# Mutating a minibinder against ALG13

The target is the UDP-N-acetylglucosamine transferase subunit ALG13 from Mucoromycota, or possibly one domain of it.

Target sequence: MARNVFVTVGSTRFDKLVAVASSPSFLHLLHQLGYSHLTLQHGKSPIPPHPSATPSDQAHLAPYSYKSSLQQDMENADLIISHAGSGSILEALRLKKKLIVVVNEDLMDNHQQELGSALHEQNHLVCTSVSRLEETLTTREYDSLIPFPEPDPTRFANFLDSRLSF

Starting minibinder: PDYVKEFNKIFKRHLDELVDIIKNEIDSPSFFDQVNGVFDIMLDELAEELGLTRRKLIVFVFHELMDFMEKARKVKARR

The predicted pose of the binder on its target:
Amino acid sequence: MARNVFVTVGSTRFDKLVAVASSPSFLHLLHQLGYSHLTLQHGKSPIPPHPSATPSDQAHLAPYSYKSSLQQDMENADLIISHAGSGSILEALRLKKKLIVVVNEDLMDNHQQELGSALHEQNHLVCTSVSRLEETLTTREYDSLIPFPEPDPTRFANFLDSRLSF
Amino acid sequence: PDYVKEFNKIFKRHLDELVDIIKNEIDSPSFFDQVNGVFDIMLDELAEELGLTRRKLIVFVFHELMDFMEKARKVKARR
Repeated sequence: MARNVFVTVGSTRFDKLVAVASSPSFLHLLHQLGYSHLTLQHGKSPIPPHPSATPSDQAHLAPYSYKSSLQQDMENADLIISHAGSGSILEALRLKKKLIVVVNEDLMDNHQQELGSALHEQNHLVCTSVSRLEETLTTREYDSLIPFPEPDPTRFANFLDSRLSF
Repeated sequence: PDYVKEFNKIFKRHLDELVDIIKNEIDSPSFFDQVNGVFDIMLDELAEELGLTRRKLIVFVFHELMDFMEKARKVKARR
């Protein structure tokens, strides 16, 4: 049975993540972890050259820059590795997927990291960097994540009590 | 101040924009970026109006957005 990893950078440019995700060492690591396929949605980033034939000790790499929708690839994935966009995070958690968020340390805009780090603290996803991504996979930290909670009609009242000091 | 009233006023205004995005852009490659943009702006407005930091609000607002988006997807799926 195929086990799929989906790597996505959305419509952004994230050259370092794309380069690592398409590398032979990364594809070998995924194979060692039991993944057979890597779908790599690389957005505005160039895809480094890669062989057409898949070595027997590597996951199969299927790259593309854009599709009309990413939702099918997210639905098919057993693990999602995503840039820090709130839309991608929302969809992955809605689908109840294991999610690793990779922050782009080269960006000046801290807003993209805010959500990822907050949800990491609550153990709903793993937030990491490109340089630590292979370590993150090897430790399998994403295997013990807490599902994102279902709707709770008391959430707003509880939030007010805890944050606004009634 | 009535924090519930002010939160709901701002949140509902941005939800109307999200309805339009879902209706017209859910199958677009830019959909997630557009959702991210609305989330970011809404969070700034809530932080300013309620006198809270973005960090104190972000998980709560994300929960509310998730609940809304799930409901909106079910409505869209009915055609």

All structures and binding changes here are computed predictions, not experimental observations.

## Trial 1: F7Y and V59M

We begin with binder mutations F7Y in helix 1 and V59M in helix 3, and predicted affinity is about the same. Tyrosine keeps the ring contact with target F156. Methionine stays against target A118 and trades Q122 for L119, while binder F62 loses target I89. The starting design remains the current lead.

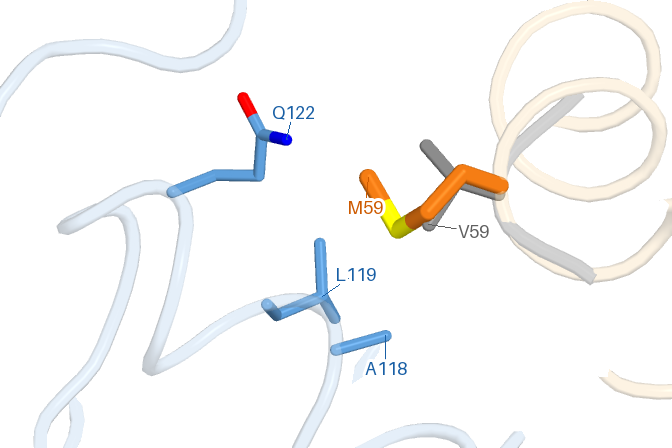
V59M beside target A118, L119 and Q122, with the old side chain gray, the new one orange and target residues blue. Here and below, any dashes link polar atoms that lie close in one sampled model; the discussion ignores those that don't recur across predictions.

## Trial 2: P29E and R73E

P29E in a loop and R73E in helix 3 bring no clear predicted change. Position 29 exchanges target S68 for G10 and Y66. Position 73 gives up a hydrogen bond to target Q71 and a salt bridge with E91, but no longer puts a positive charge beside R94. These effects may cancel, and neither mutation is kept.

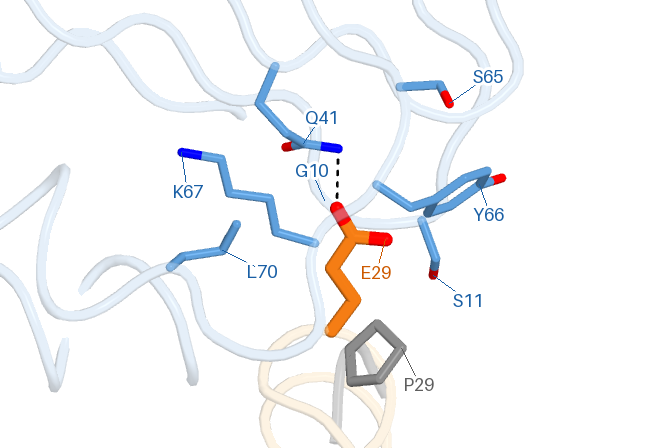
P29E with target residues including G10, Y66 and K67.

## Trial 3: I58W and M69Y

Next come I58W and M69Y, both in helix 3, and the modelled interface improves. The aromatic side chains keep their predecessors' partners: target E114 and L115 for position 58, and L90 for 69.

The binder as a whole shifts, however. Its N8 now reaches target R155 and F159, and its F11 meets F156, while its V4 and F32 lose contacts. The new seating may explain the gain, though we cannot credit either mutation alone. This becomes the current lead.

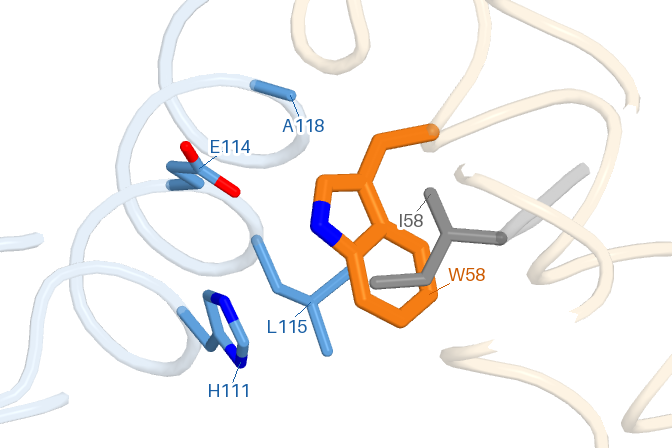
I58W among target H111, E114, L115 and A118.

## Trial 4: R55H

With R55H in helix 3, predicted affinity holds level. Arginine's salt bridge to target E121 becomes a hydrogen bond, and the histidine ring rests against target S117 and A118. One polar interaction seems to stand in for another, and we stay with R55.

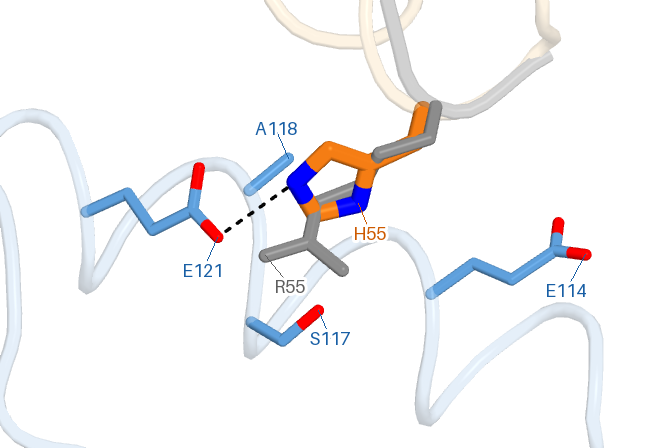
R55H near target S117, A118 and E121.

## Trial 5: F11L and E70R

Pairing F11L in helix 1 with E70R in helix 3 gives a large predicted loss. Binder F11 lies against both target F156 and F159, whereas leucine reaches only F159. Binder E70 rests on target P151 and P153, whereas arginine merely grazes P151. Binder D67 also loses its hydrogen bond to the target D152 backbone. Poorer packing at either site could be responsible, and both mutations are dropped.

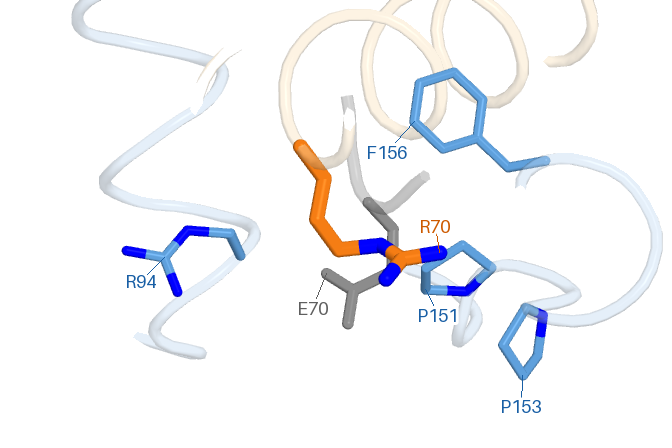
E70R with target R94, P151, P153 and F156.

## Trial 6: D67E

D67E lengthens an acidic side chain in helix 3, and the modelled interface is no better or worse. Glutamate preserves the hydrogen bond to the target D152 backbone and the contacts with R155 and F156, which probably explains why the extra length is tolerated. The current lead keeps D67.

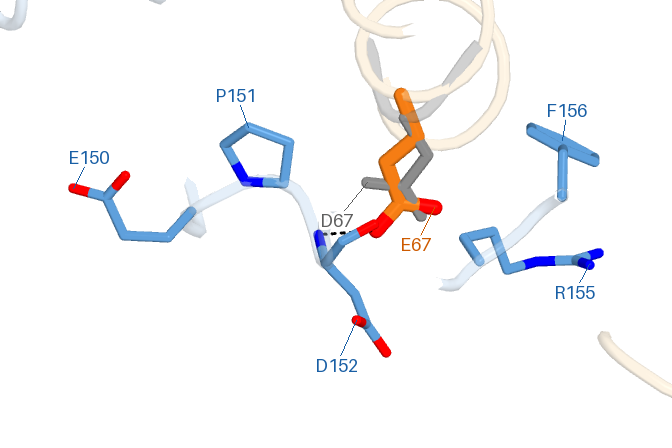
D67E beside target P151, D152, R155 and F156.

## Trial 7: R54H

Changing helix 3 by R54H leaves predicted affinity essentially unchanged. The salt bridge with target E114 disappears, and histidine only brushes that residue. This charge pair seems to contribute little here, as often happens with salt bridges exposed to water. R54 stays.

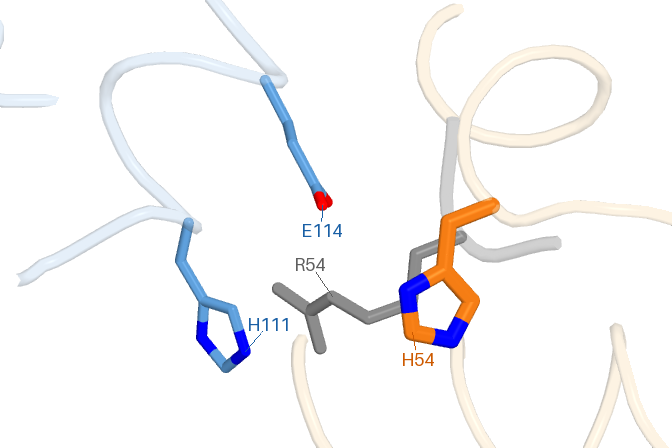
R54H next to target H111 and E114.

## Trial 8: R55P and F68L

With R55P and F68L, both in helix 3, the modelled interface deteriorates sharply. Proline forfeits the salt bridge to target E121 and, lacking a backbone amide hydrogen, may disturb the helix. Leucine at 68 retains target L160 but loses F156, and binder E70 comes away from target P151 and P153. We cannot separate helix strain from lost aromatic packing, and we keep neither mutation.

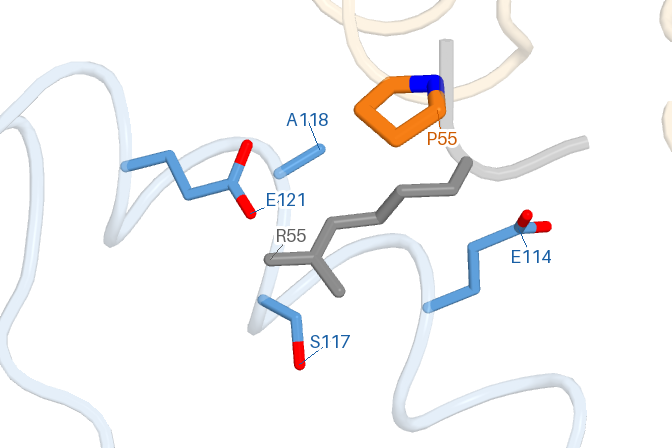
R55P with target S117, A118 and E121.

## Trial 9: V19E and H63W

V19E in helix 1 comes with H63W in helix 3, and predicted affinity is far lower. In the current lead, V19 touches target R163 and H63 touches target F148. The mutant cannot be placed reliably on the target, so there are no new contacts to explain the result. The pair is discarded.

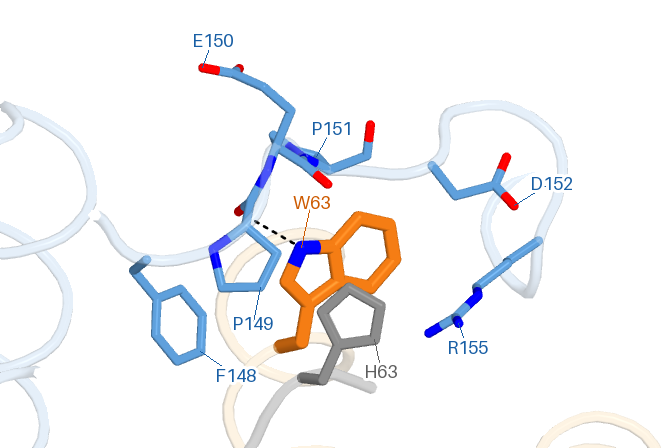
H63W with target residues including F148, P149 and E150.

## Trial 10: F62V and H63W

Here H63W is combined with its helix 3 neighbour F62V, for a large predicted loss. Binder F62 sits in a hydrophobic patch formed by target I89, L90, L93, L115, L119 and F148; valine reaches only F148. Tryptophan spreads along the target loop from F148 to P151 and hydrogen bonds to the P149 backbone.

Vacating the patch is a plausible cause, but both designs containing W63 fare badly, so it may share the blame. Neither mutation goes forward.

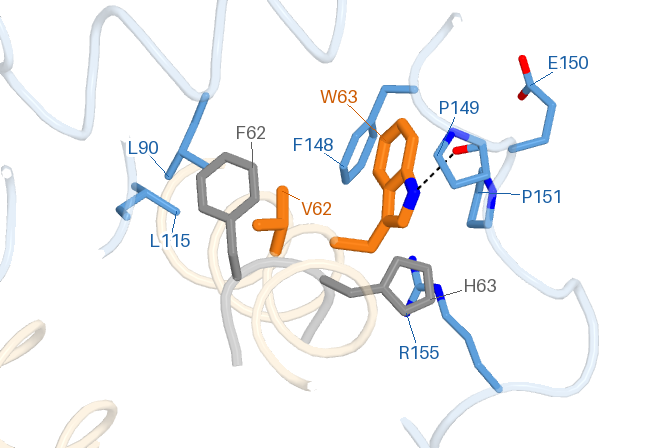
F62V and H63W among target residues including L90, L115, F148 and P149.

## Trial 11: K71Y

K71Y, toward the end of helix 3, yields a predicted gain. Lysine touches target L160 and forms a salt bridge with D161. Tyrosine keeps L160, hydrogen bonds to D161, and adds target P153, A157 and L164. Binder L15 and I22 now reach target L160 too.

A ring tipped with a hydroxyl appears well suited to a nonpolar surface bordered by an acid. This single mutation earns the credit and joins the current lead.

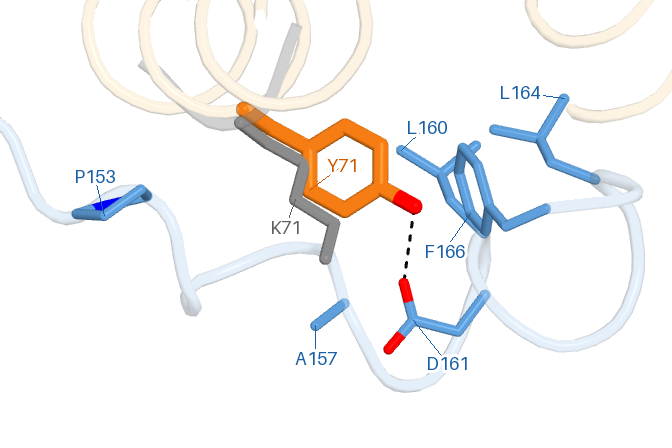
K71Y amid target P153, A157, L160, D161 and L164.

## Trial 12: D16Q and M66W

After D16Q in helix 1 and M66W in helix 3, predicted affinity is lower. Glutamine replaces the salt bridge to target R163 with a hydrogen bond. Tryptophan keeps target L90, R94 and F148 and adds P151, but binder F62 loses target L93 and binder Y71 loses target P153. Either the missing charge or crowding by the indole could be the cost. We set both aside.

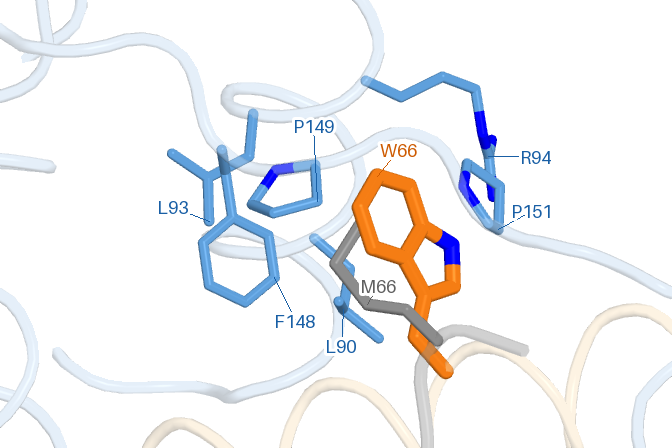
M66W near target L90, L93, R94, F148 and P151.

## Trial 13: D40Y and V75I

D40Y in helix 2 and V75I in helix 3 make little predicted difference. Aspartate scarcely reaches target H111, while tyrosine leans on it and hydrogen bonds to target S86. Isoleucine, like valine, meets target F166. The contacts do not explain why the additions bring no benefit, and the current lead stands.

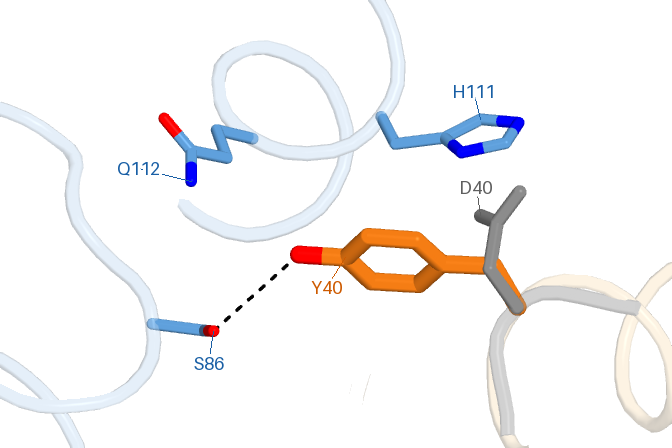
D40Y with target S86, H111 and Q112.

## Trial 14: R55Y and K74R

With R55Y and K74R in helix 3, the modelled interface holds steady. Tyrosine swaps the salt bridge with target E121 for hydrogen bonds to E121 and the S117 backbone, perhaps an even trade. Arginine at 74 keeps lysine's contact with target P153, although binder Y71 loses its own. Neither is adopted.

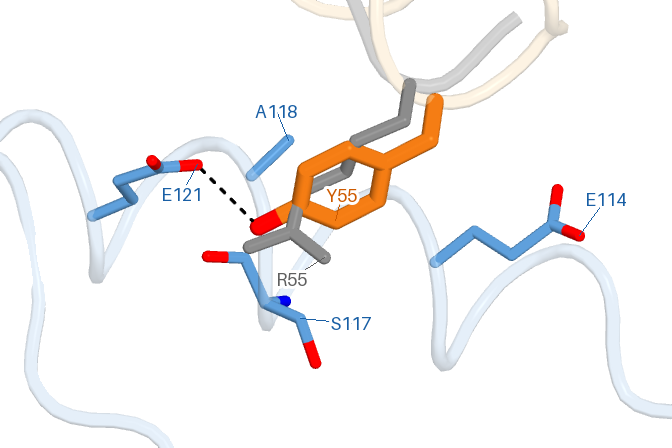
R55Y beside target S117, A118 and E121.

## Trial 15: D16W and H63F

D16W in helix 1 and H63F in helix 3 produce a predicted loss. Tryptophan lies against target R163 but cannot form aspartate's salt bridge. Phenylalanine keeps histidine's partners, target F148 and P149, while binder V59 loses F148.

Both trials that remove D16 have lower predicted affinity, suggesting that its charge matters, though each includes a second mutation. The current lead is unchanged.

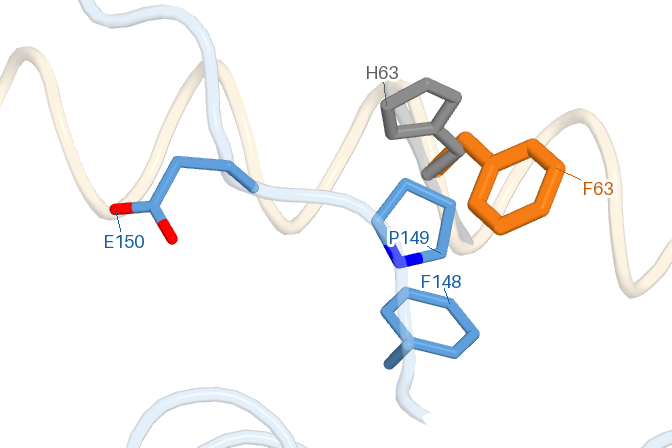
H63F alongside target F148, P149 and E150.

## Trial 16: W58V and H63K

Now we take W58V and H63K in helix 3, and predicted affinity is higher. Valine still touches target E114 and L115, so those contacts do not require a large ring. Lysine maintains contact with target F148 and P149 and adds a hydrogen bond to the E150 backbone.

A flexible chain ending in a hydrogen bond donor may suit this loop, but neither mutation is tested alone. Both enter the current lead.

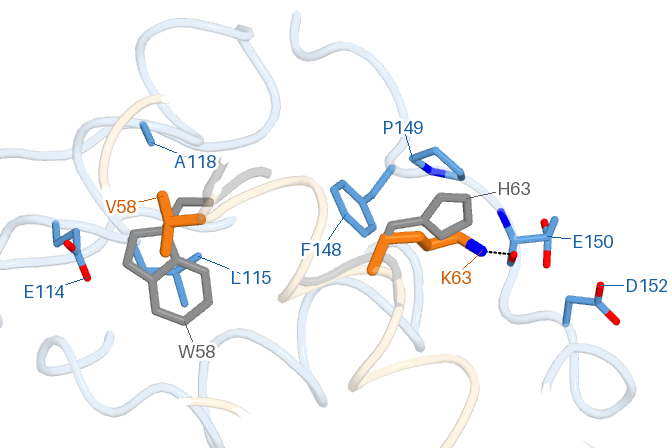
W58V and H63K with target residues including E114, L115, F148, P149 and E150.

## Trial 17: R55E and E64D

R55E and E64D, also in helix 3, leave predicted affinity much as it is. Position 55 loses its salt bridge and places a negative charge near target E121. Aspartate at 64 preserves the salt bridge to target R155 and the contact with F156. That even charge reversal is tolerated suggests position 55 contributes little. We retain R55 and E64.

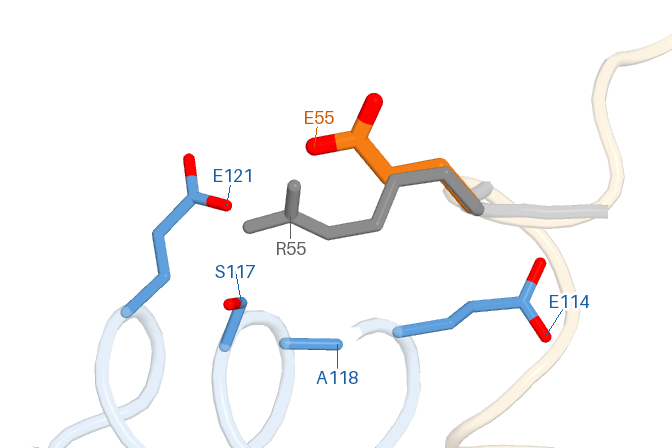
R55E near target E114, S117, A118 and E121.

## Trial 18: R54S and Y71N

When helix 3 carries R54S and Y71N, the modelled interface deteriorates. Serine loses target H111 and holds E114 by a hydrogen bond instead of a salt bridge. Asparagine keeps target P153 and L160 but loses A157, L164 and the hydrogen bond to D161. Given the neutral R54H and the predicted gain from K71Y, losing the tyrosine is the likelier cause, though unproven. Both mutations are rejected.

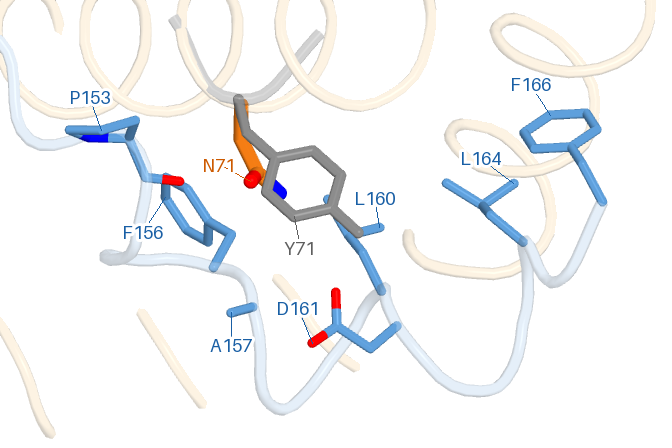
Y71N among target P153, A157, L160, D161 and L164.

## The final design: I58V, H63K, M69Y and K71Y

The best design comes from trial 16, with a confidently modelled interface and a large predicted gain over the start.

Final sequence: PDYVKEFNKIFKRHLDELVDIIKNEIDSPSFFDQVNGVFDIMLDELAEELGLTRRKLVVFVFKELMDFYEYARKVKARR

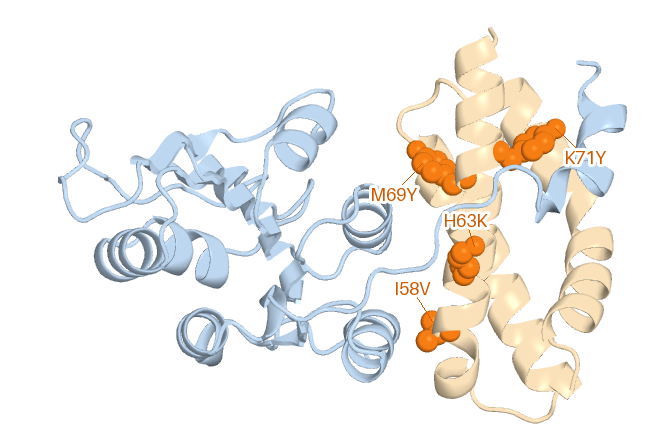
The final complex, with the target pale blue, the binder pale orange and side chains that differ from the start as orange spheres.

So what does this target want? The predictions favor a hydrophobic face on binder helix 3. F62 covers the patch around target L90, L115 and F148, supported by binder V59, L65 and M66. Aromatic rings at binder 11 and 68 meet target F156. The clearest single lesson is tyrosine at 71, which covers the surface around target L160 while bonding to D161.

Around this core, the predictions favor an acid at binder 16 facing target R163, and accept either acid at 64 and 67 near target R155. Lysine at 63 and valine at 58 are favored as a pair. Binder Y69 is carried along with no evident final contact, and positions 54 and 55 tolerate the loss of their salt bridges.

The predictions argue against shrinking the binder's rings at 11, 62, 68 or 71, removing the charge at 16, or introducing proline at 55, tryptophan or phenylalanine at 63, tryptophan at 66, glutamate at 19 or arginine at 70. Each of these warnings comes from paired mutations, so the individual blame remains uncertain.